Designing a minibinder against the 8 protein

The target is the 8 protein: MTFGEMAGYTKRFHEIMQLDDQQLRSERLGNLMSDMEVRYQIPIFNKADFNQKNPHVFYLYRAVSQARSL

The starting binder is: MIFKELIEIFREIEGKPPEEREKIFREVAEIAEKQPPEYATALSAFFVALLYVAYGLPRKELIRSFLEEARDAIEKPGEKEDLLELIEEIN

Predicted complex (target, then binder):
């Protein structure tokens, strides 16, 4: 993932966060996380080696995940 | 260095219209892409903190946590101190 790709995902994230329904937002953010998991092969268990080699993926994925409870 | 410029952007982005915020994200991404790889972790953490602020997400603790991770990843003491000042502004 490049910073340009990271910026592209923020547009989709932003559009989801404009929805009024928290349950719907959480569902759509989950779909976004699933798309990232497939595209960047994010491991099922948190692995420090993967996170260190892929900080863009790691931080964006965490940011999306944590927004689900907002 | 680069964190002084990025921190000013961070402080000002809440005052920007939504369409201008998206352009700012792309500009920040372009600046970040040009930096040496040792900055990658710090810039990634900073970028997602900026994301939270720009979209008005109400989790100051998460914003602070991401900025603290960015600070911890910075090697240069001067840049660490600049980022610490920003973190202390978040209550």
């Amino acid at each position: 993932m490049t910073f340009g790709e990271m910026a592209g995902y923020t547009k989709r994230f932003h559009e989801i966060m404009q929805l009024d329904d928290q349950q719907l937002r959480s569902e759509r953010l989950g779909n976004l996380m699933s798309d990232m998991e497939v595209r960047y092969q994010i491991p099922i268990f948190n692995k420090a080696d993967f996170n260190q080699k892929n900080p863009h993926v790691f931080y964006l994925y965490r940011a999306v995940s944590q927004a689900r409870s907002l | 260095m680069i964190f002084k410029e990025l921190i000013e952007i961070f402080r000002e982005i809440e005052g920007k219209p939504p369409e201008e915020r998206e352009k700012i994200f792309r500009e920040v991404a372009e600046i970040a892409e040009k930096q040496p790889p040792e900055y990658a972790t710090a810039l990634s953490a900073f970028f997602v903190a900026l994301l939270y602020v720009a979209y008005g997400l109400p989790r100051k603790e998460l914003i602070r946590s991401f900025l603290e991770e960015a600070r911890d990843a910075i090697e240069k003491p001067g840049e660490k101190e600049d980022l610490l000042e920003l973190i202390e502004e978040i209550n």

Every structure and effect described here comes from computer prediction rather than measurement.

To begin with a basic question, what does R59E+E69A do to affinity for the target? It is predicted to reduce it sharply. The binder's loop residue R59 touches target L70, while its E69 hydrogen bonds to target Y59 and forms a salt bridge with target R62. The edited binder has no reliable placement. Losing those polar links is a plausible cause, but this step cannot separate the edits. The starting design remains the baseline, the best so far, on which each step builds.

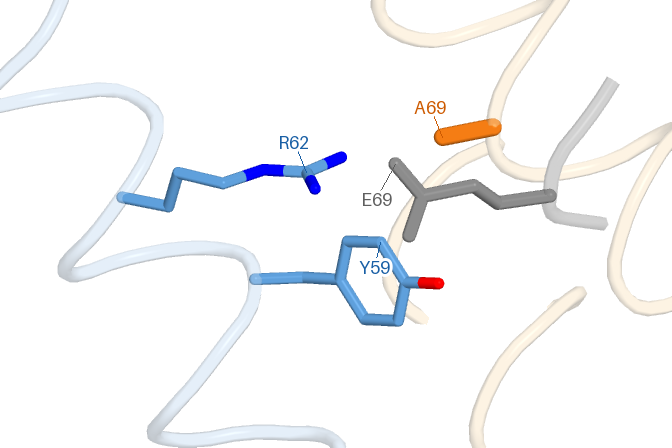
E69A beside target Y59 and R62, with the old side chain in gray, the new one in orange and target residues in blue. Each close-up shows one of several predicted models, with close polar atoms joined by dashes; the description keeps to bonds found in a majority of the models.

What's the effect of F47H on binding? Negative, and heavily so in the prediction. F47, in the binder's third helix, lies against target M6, A7 and T10. With histidine there, no trustworthy pose emerges. A smaller, more polar ring probably suits this largely nonpolar patch poorly, and F47 stays.

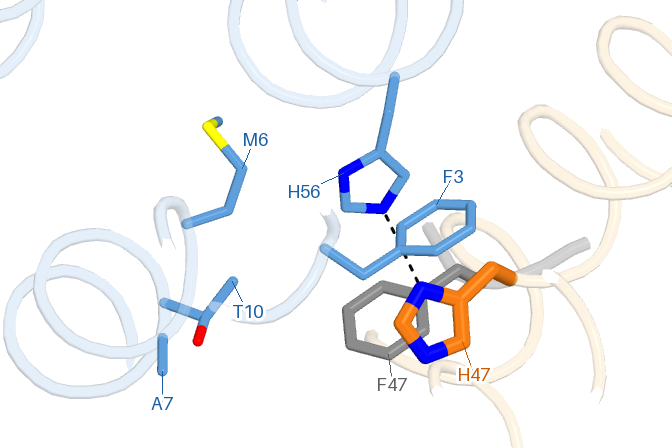
F47H with target F3, M6, A7, T10 and H56.

Will L51N let the binder engage the target more strongly? No, much less strongly, the model suggests. L51, a turn along from F47, rests on target T10 and F13, and the asparagine version cannot be placed with confidence. Its amide may be costly to bury there without a hydrogen-bonding partner. The baseline is unchanged.

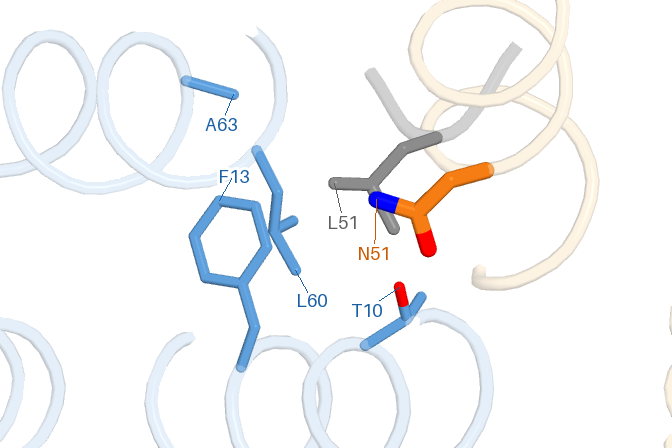
L51N with target T10, F13, L60 and A63.

What does A29Y do to the strength of the complex? It is predicted to weaken it. A29, in the binder's second helix, sits against target F3, and tyrosine leaves the binding pose uncertain. There may simply be no room for a large ring, so alanine stays.

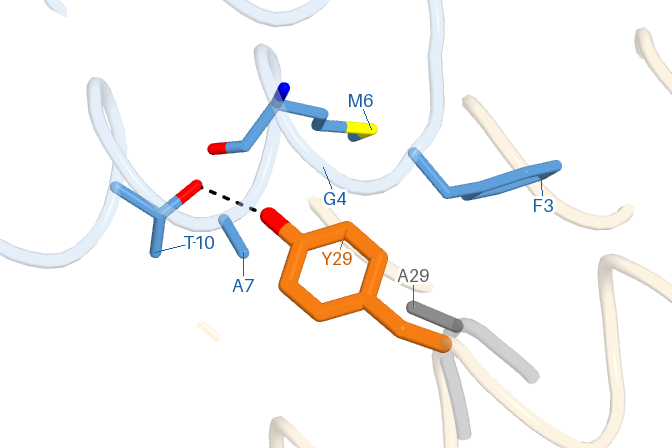
A29Y with target F3, G4, M6, A7 and T10.

Will the target be bound less tightly after F47L+F66I? Yes, far less tightly, by prediction. The pair removes the binder's ring against target M6, A7 and T10, and another, in its fourth helix, against target Y59 and A63. No dependable pose results. Both replacements are hydrophobic, which hints that size or shape matters at one or both sites. Neither edit is kept.

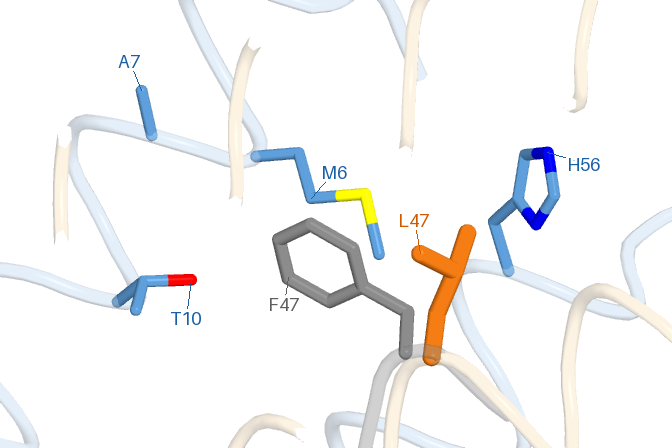
F47L with target M6, A7, T10 and H56.

What does S65E do to affinity? It raises the predicted affinity. S65, in the binder's fourth helix, makes no lasting contact with the target, whereas glutamate reaches target R62 and forms a salt bridge. That charge pairing seems to outweigh the loss of contact between binder L57 and target M17. S65E joins the baseline.

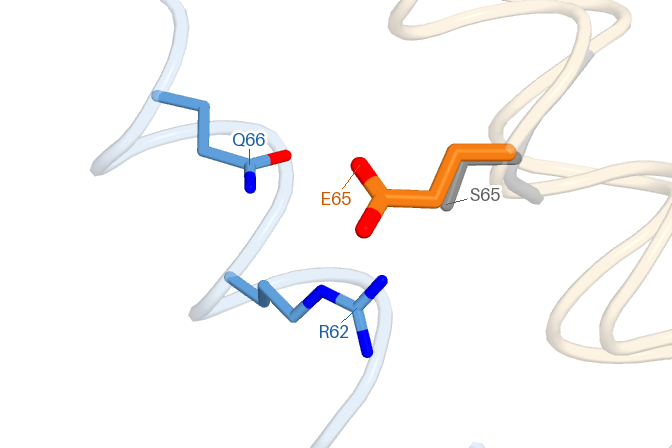
S65E with target R62 and Q66.

How does Y52M affect binding? Negatively, with a large predicted loss. Y52, in the binder's third helix, touches target A63 and hydrogen bonds to the backbone of target A63 and A67. Methionine has neither ring nor hydroxyl and holds no consistent contact. Nearby contacts also shift, with binder V48 leaving target A63, so the tyrosine likely helps seat this helix. It stays.

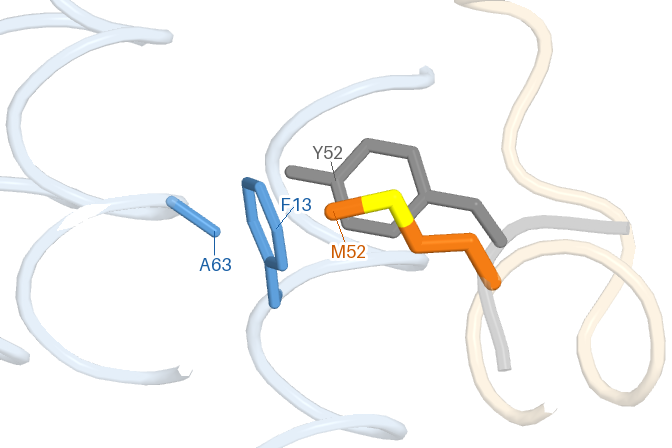
Y52M with target F13 and A63, the old binder laid onto the new pose.

Will L62F make the binder engage more strongly? No, the prediction is for weaker engagement. Both side chains touch target Q66 from the binder's fourth helix. Binder P58 gains contact with target L70, but binder F47 loses target T10 and binder Y55 loses target F13. The bulkier ring may nudge the binder out of position, and the edit is dropped.

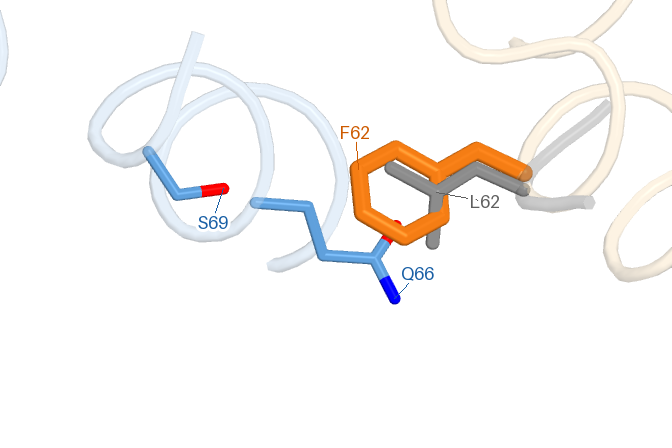
L62F with target Q66 and S69.

What does E33D do to the strength of the complex? It strengthens it in the model. E33, in the binder's second helix, hydrogen bonds to the backbone of target F3. Aspartate keeps that bond, adds one to the backbone of target G4 and lies against F3, while binder E22 comes to touch target K11. Backbone NH groups are exposed at the start of a helix, and the shorter acid is probably better placed to cap this one. E33D is carried forward.

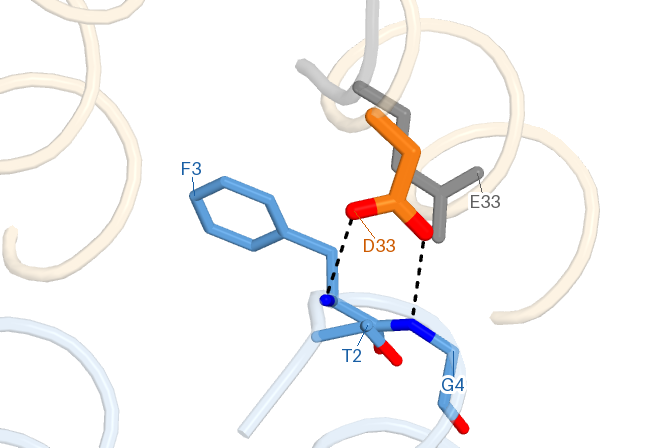
E33D with target T2, F3 and G4.

Will the target be held less tightly after L51Q+L57G? Yes, a steep drop is predicted. Glutamine still touches target T10 and F13, but glycine gives up the contacts that the binder's loop residue L57 makes with target F13, M17 and L70. Stripping that hydrophobic cover could explain the loss, though a buried amide at binder position 51 could too. The baseline keeps both leucines.

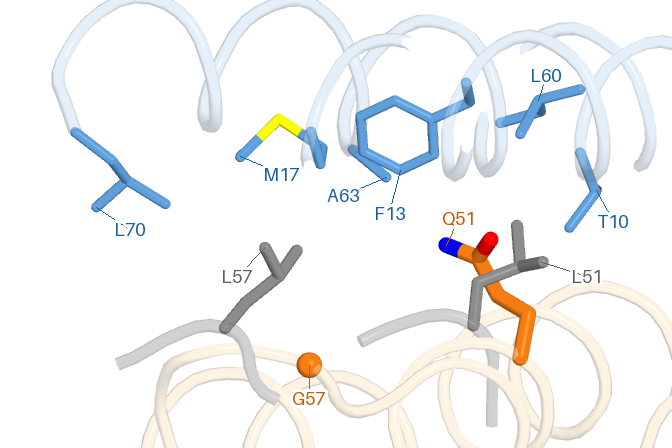
L51Q+L57G with target T10, F13, M17, L60, A63 and L70.

What does F66L do to affinity for the target? It reduces the computed affinity. The binder's F66 spans target Y59, R62 and A63, whereas leucine reaches only Y59. Binder Y52 also loses its hydrogen bond to the backbone of target A63. A broad ring appears to cover this surface better, and the edit is set aside.

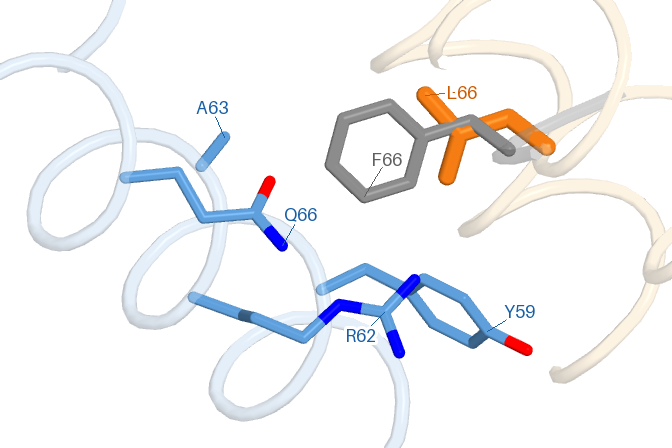
F66L with target Y59, R62, A63 and Q66.

What's the effect of L51G+F66Y on binding? Positive, as predicted here. Glycine gives up the leucine's contacts with target T10 and F13, but its backbone hydrogen bonds to target H14. Tyrosine keeps the ring contacts with target Y59, R62 and A63, extends to target Q66, and hydrogen bonds to R62, Q66 and the A63 backbone. Binder Y52 loses its own bond to that backbone, and binder F25 settles against target A7.

Glycine may allow a closer approach that asparagine and glutamine do not, while the new hydroxyl finds polar partners. Neither edit can take the credit alone, and both enter the baseline.

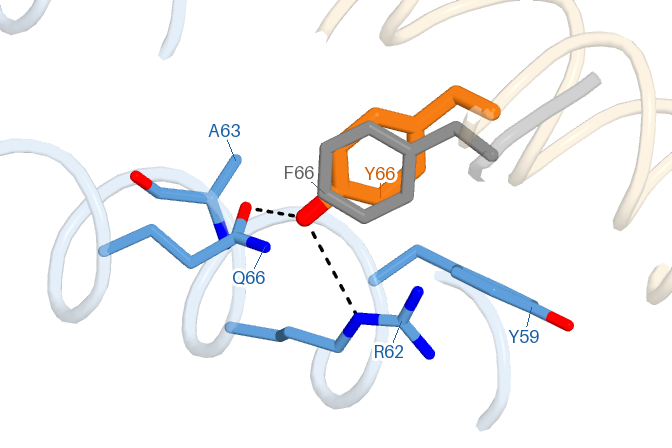
F66Y with target Y59, R62, A63 and Q66.

Will E65S let the binder engage the target more strongly? No, less strongly, according to the model. Restoring serine removes the salt bridge to target R62 and a hydrogen bond to target Q66. The neighboring binder Y66 also loses its hold on target R62 and its bond to the A63 backbone. Glutamate thus seems to support a small polar network, and it stays.

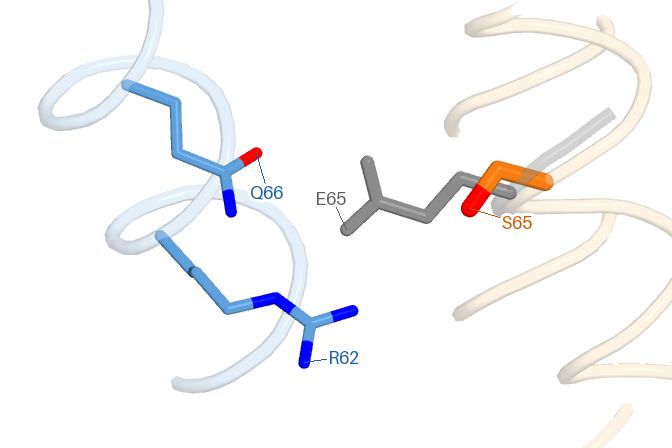
E65S with target R62 and Q66.

What does R59H do to the strength of the complex? Nothing notable is predicted. In this baseline the binder's R59 only grazes target L70, and histidine makes no persistent contact. There is apparently little to lose at this loop position, and the baseline stands.

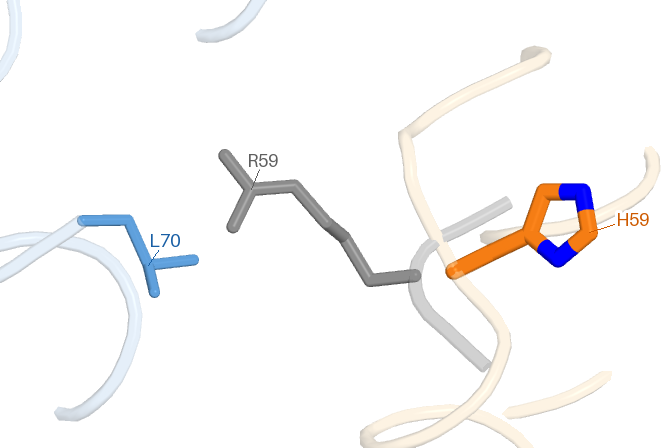
R59H with target L70.

Will the target be bound less tightly after R59Q+L62R? Yes, less tightly in the prediction. Glutamine stays clear of the target, while arginine leans on target Q66, which the leucine only brushes. Binder Y66 loses its close fit against Q66, and binder L57 leaves target H14. Since R59H changes little, crowding by the new arginine is the likelier cause, though it is not tested alone. Neither edit is adopted.

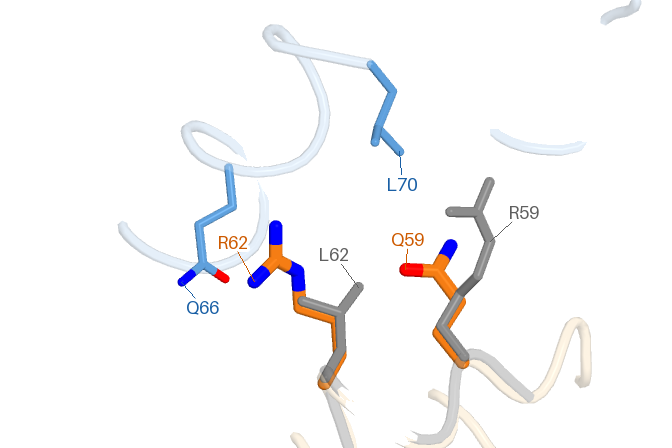
R59Q+L62R with target Q66 and L70.

What does Y55K do to affinity? The model says it reduces it. From the binder's third helix, lysine touches target T10, K11 and H14 just as tyrosine does, but the salt bridge between binder E22 and target K11 disappears. A positive charge beside K11 may disturb that pairing, and a flexible chain offers less flat surface than a ring. Y55 stays.

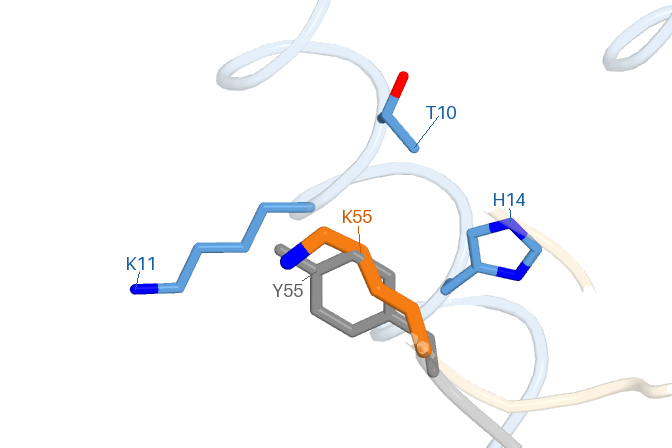
Y55K with target T10, K11 and H14.

And the effect of R59K on binding? Neutral, by prediction. Lysine keeps the charge and gives up only a glancing touch on target L70. As with histidine, this suggests the position contributes little directly, and the baseline is unchanged.

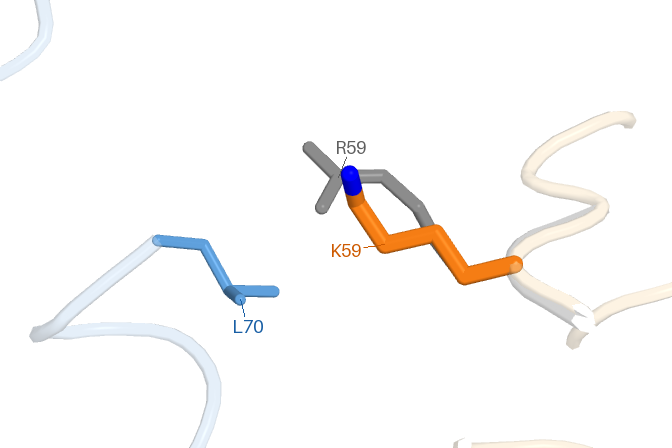
R59K with target L70.

Will A32I let the binder engage more strongly? No, it is expected to engage less strongly. Both side chains meet target F3 from the binder's second helix, but with isoleucine, binder D33 loses its bond to the backbone of target G4. The branched side chain may push the target's helix end away, and added contacts at target H56 and Y59 do not make up for it. Alanine stays.

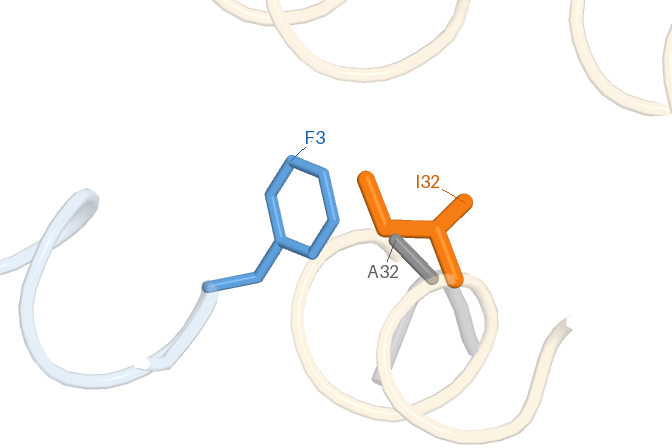
A32I with target F3.

The best design overall carries E33D+L51G+S65E+F66Y. It is predicted to bind far better than the starting design, with a confidently modelled interface.

Its sequence is: MIFKELIEIFREIEGKPPEEREKIFREVAEIADKQPPEYATALSAFFVALGYVAYGLPRKELIREYLEEARDAIEKPGEKEDLLELIEEIN

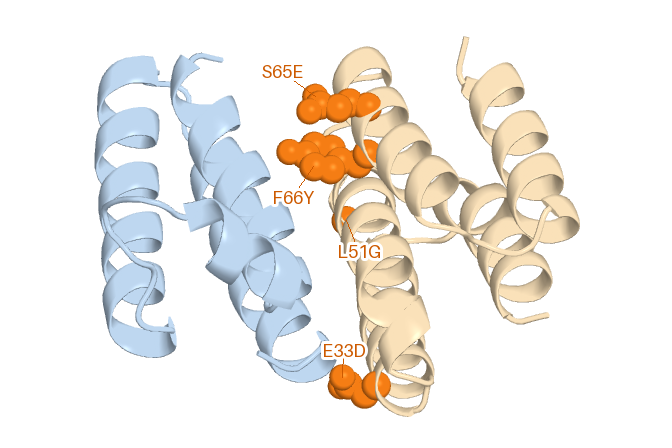
The whole final complex, with the target in pale blue, the binder in pale orange and the side chains that differ from the start as orange spheres.

So what does this target want from a binder? Around target F3, the predictions favor small side chains at binder positions 29 and 32, and a short acid at 33 to bond with the backbone of target F3 and G4. Along the rest of that target helix, they favor binder F47 against target M6 and A7, and tyrosines at binder positions 52 and 55 around target T10, K11, F13 and H14. Binder L57 near target M17 is probably worth keeping, though it is changed only in a pair.

Around target Y59, R62 and Q66, the predictions favor glutamate at binder position 65 and an aromatic ring at 66, best as tyrosine together with glycine at 51. Binder E69 also pairs with target R62, but its own contribution is not isolated. Binder position 59 accepts histidine or lysine with little change.

The predictions disfavor extra bulk at binder positions 29, 32 and 62, amide side chains at 51, lysine at 55 beside target K11, and trading the interface's aromatic rings for smaller or more flexible side chains.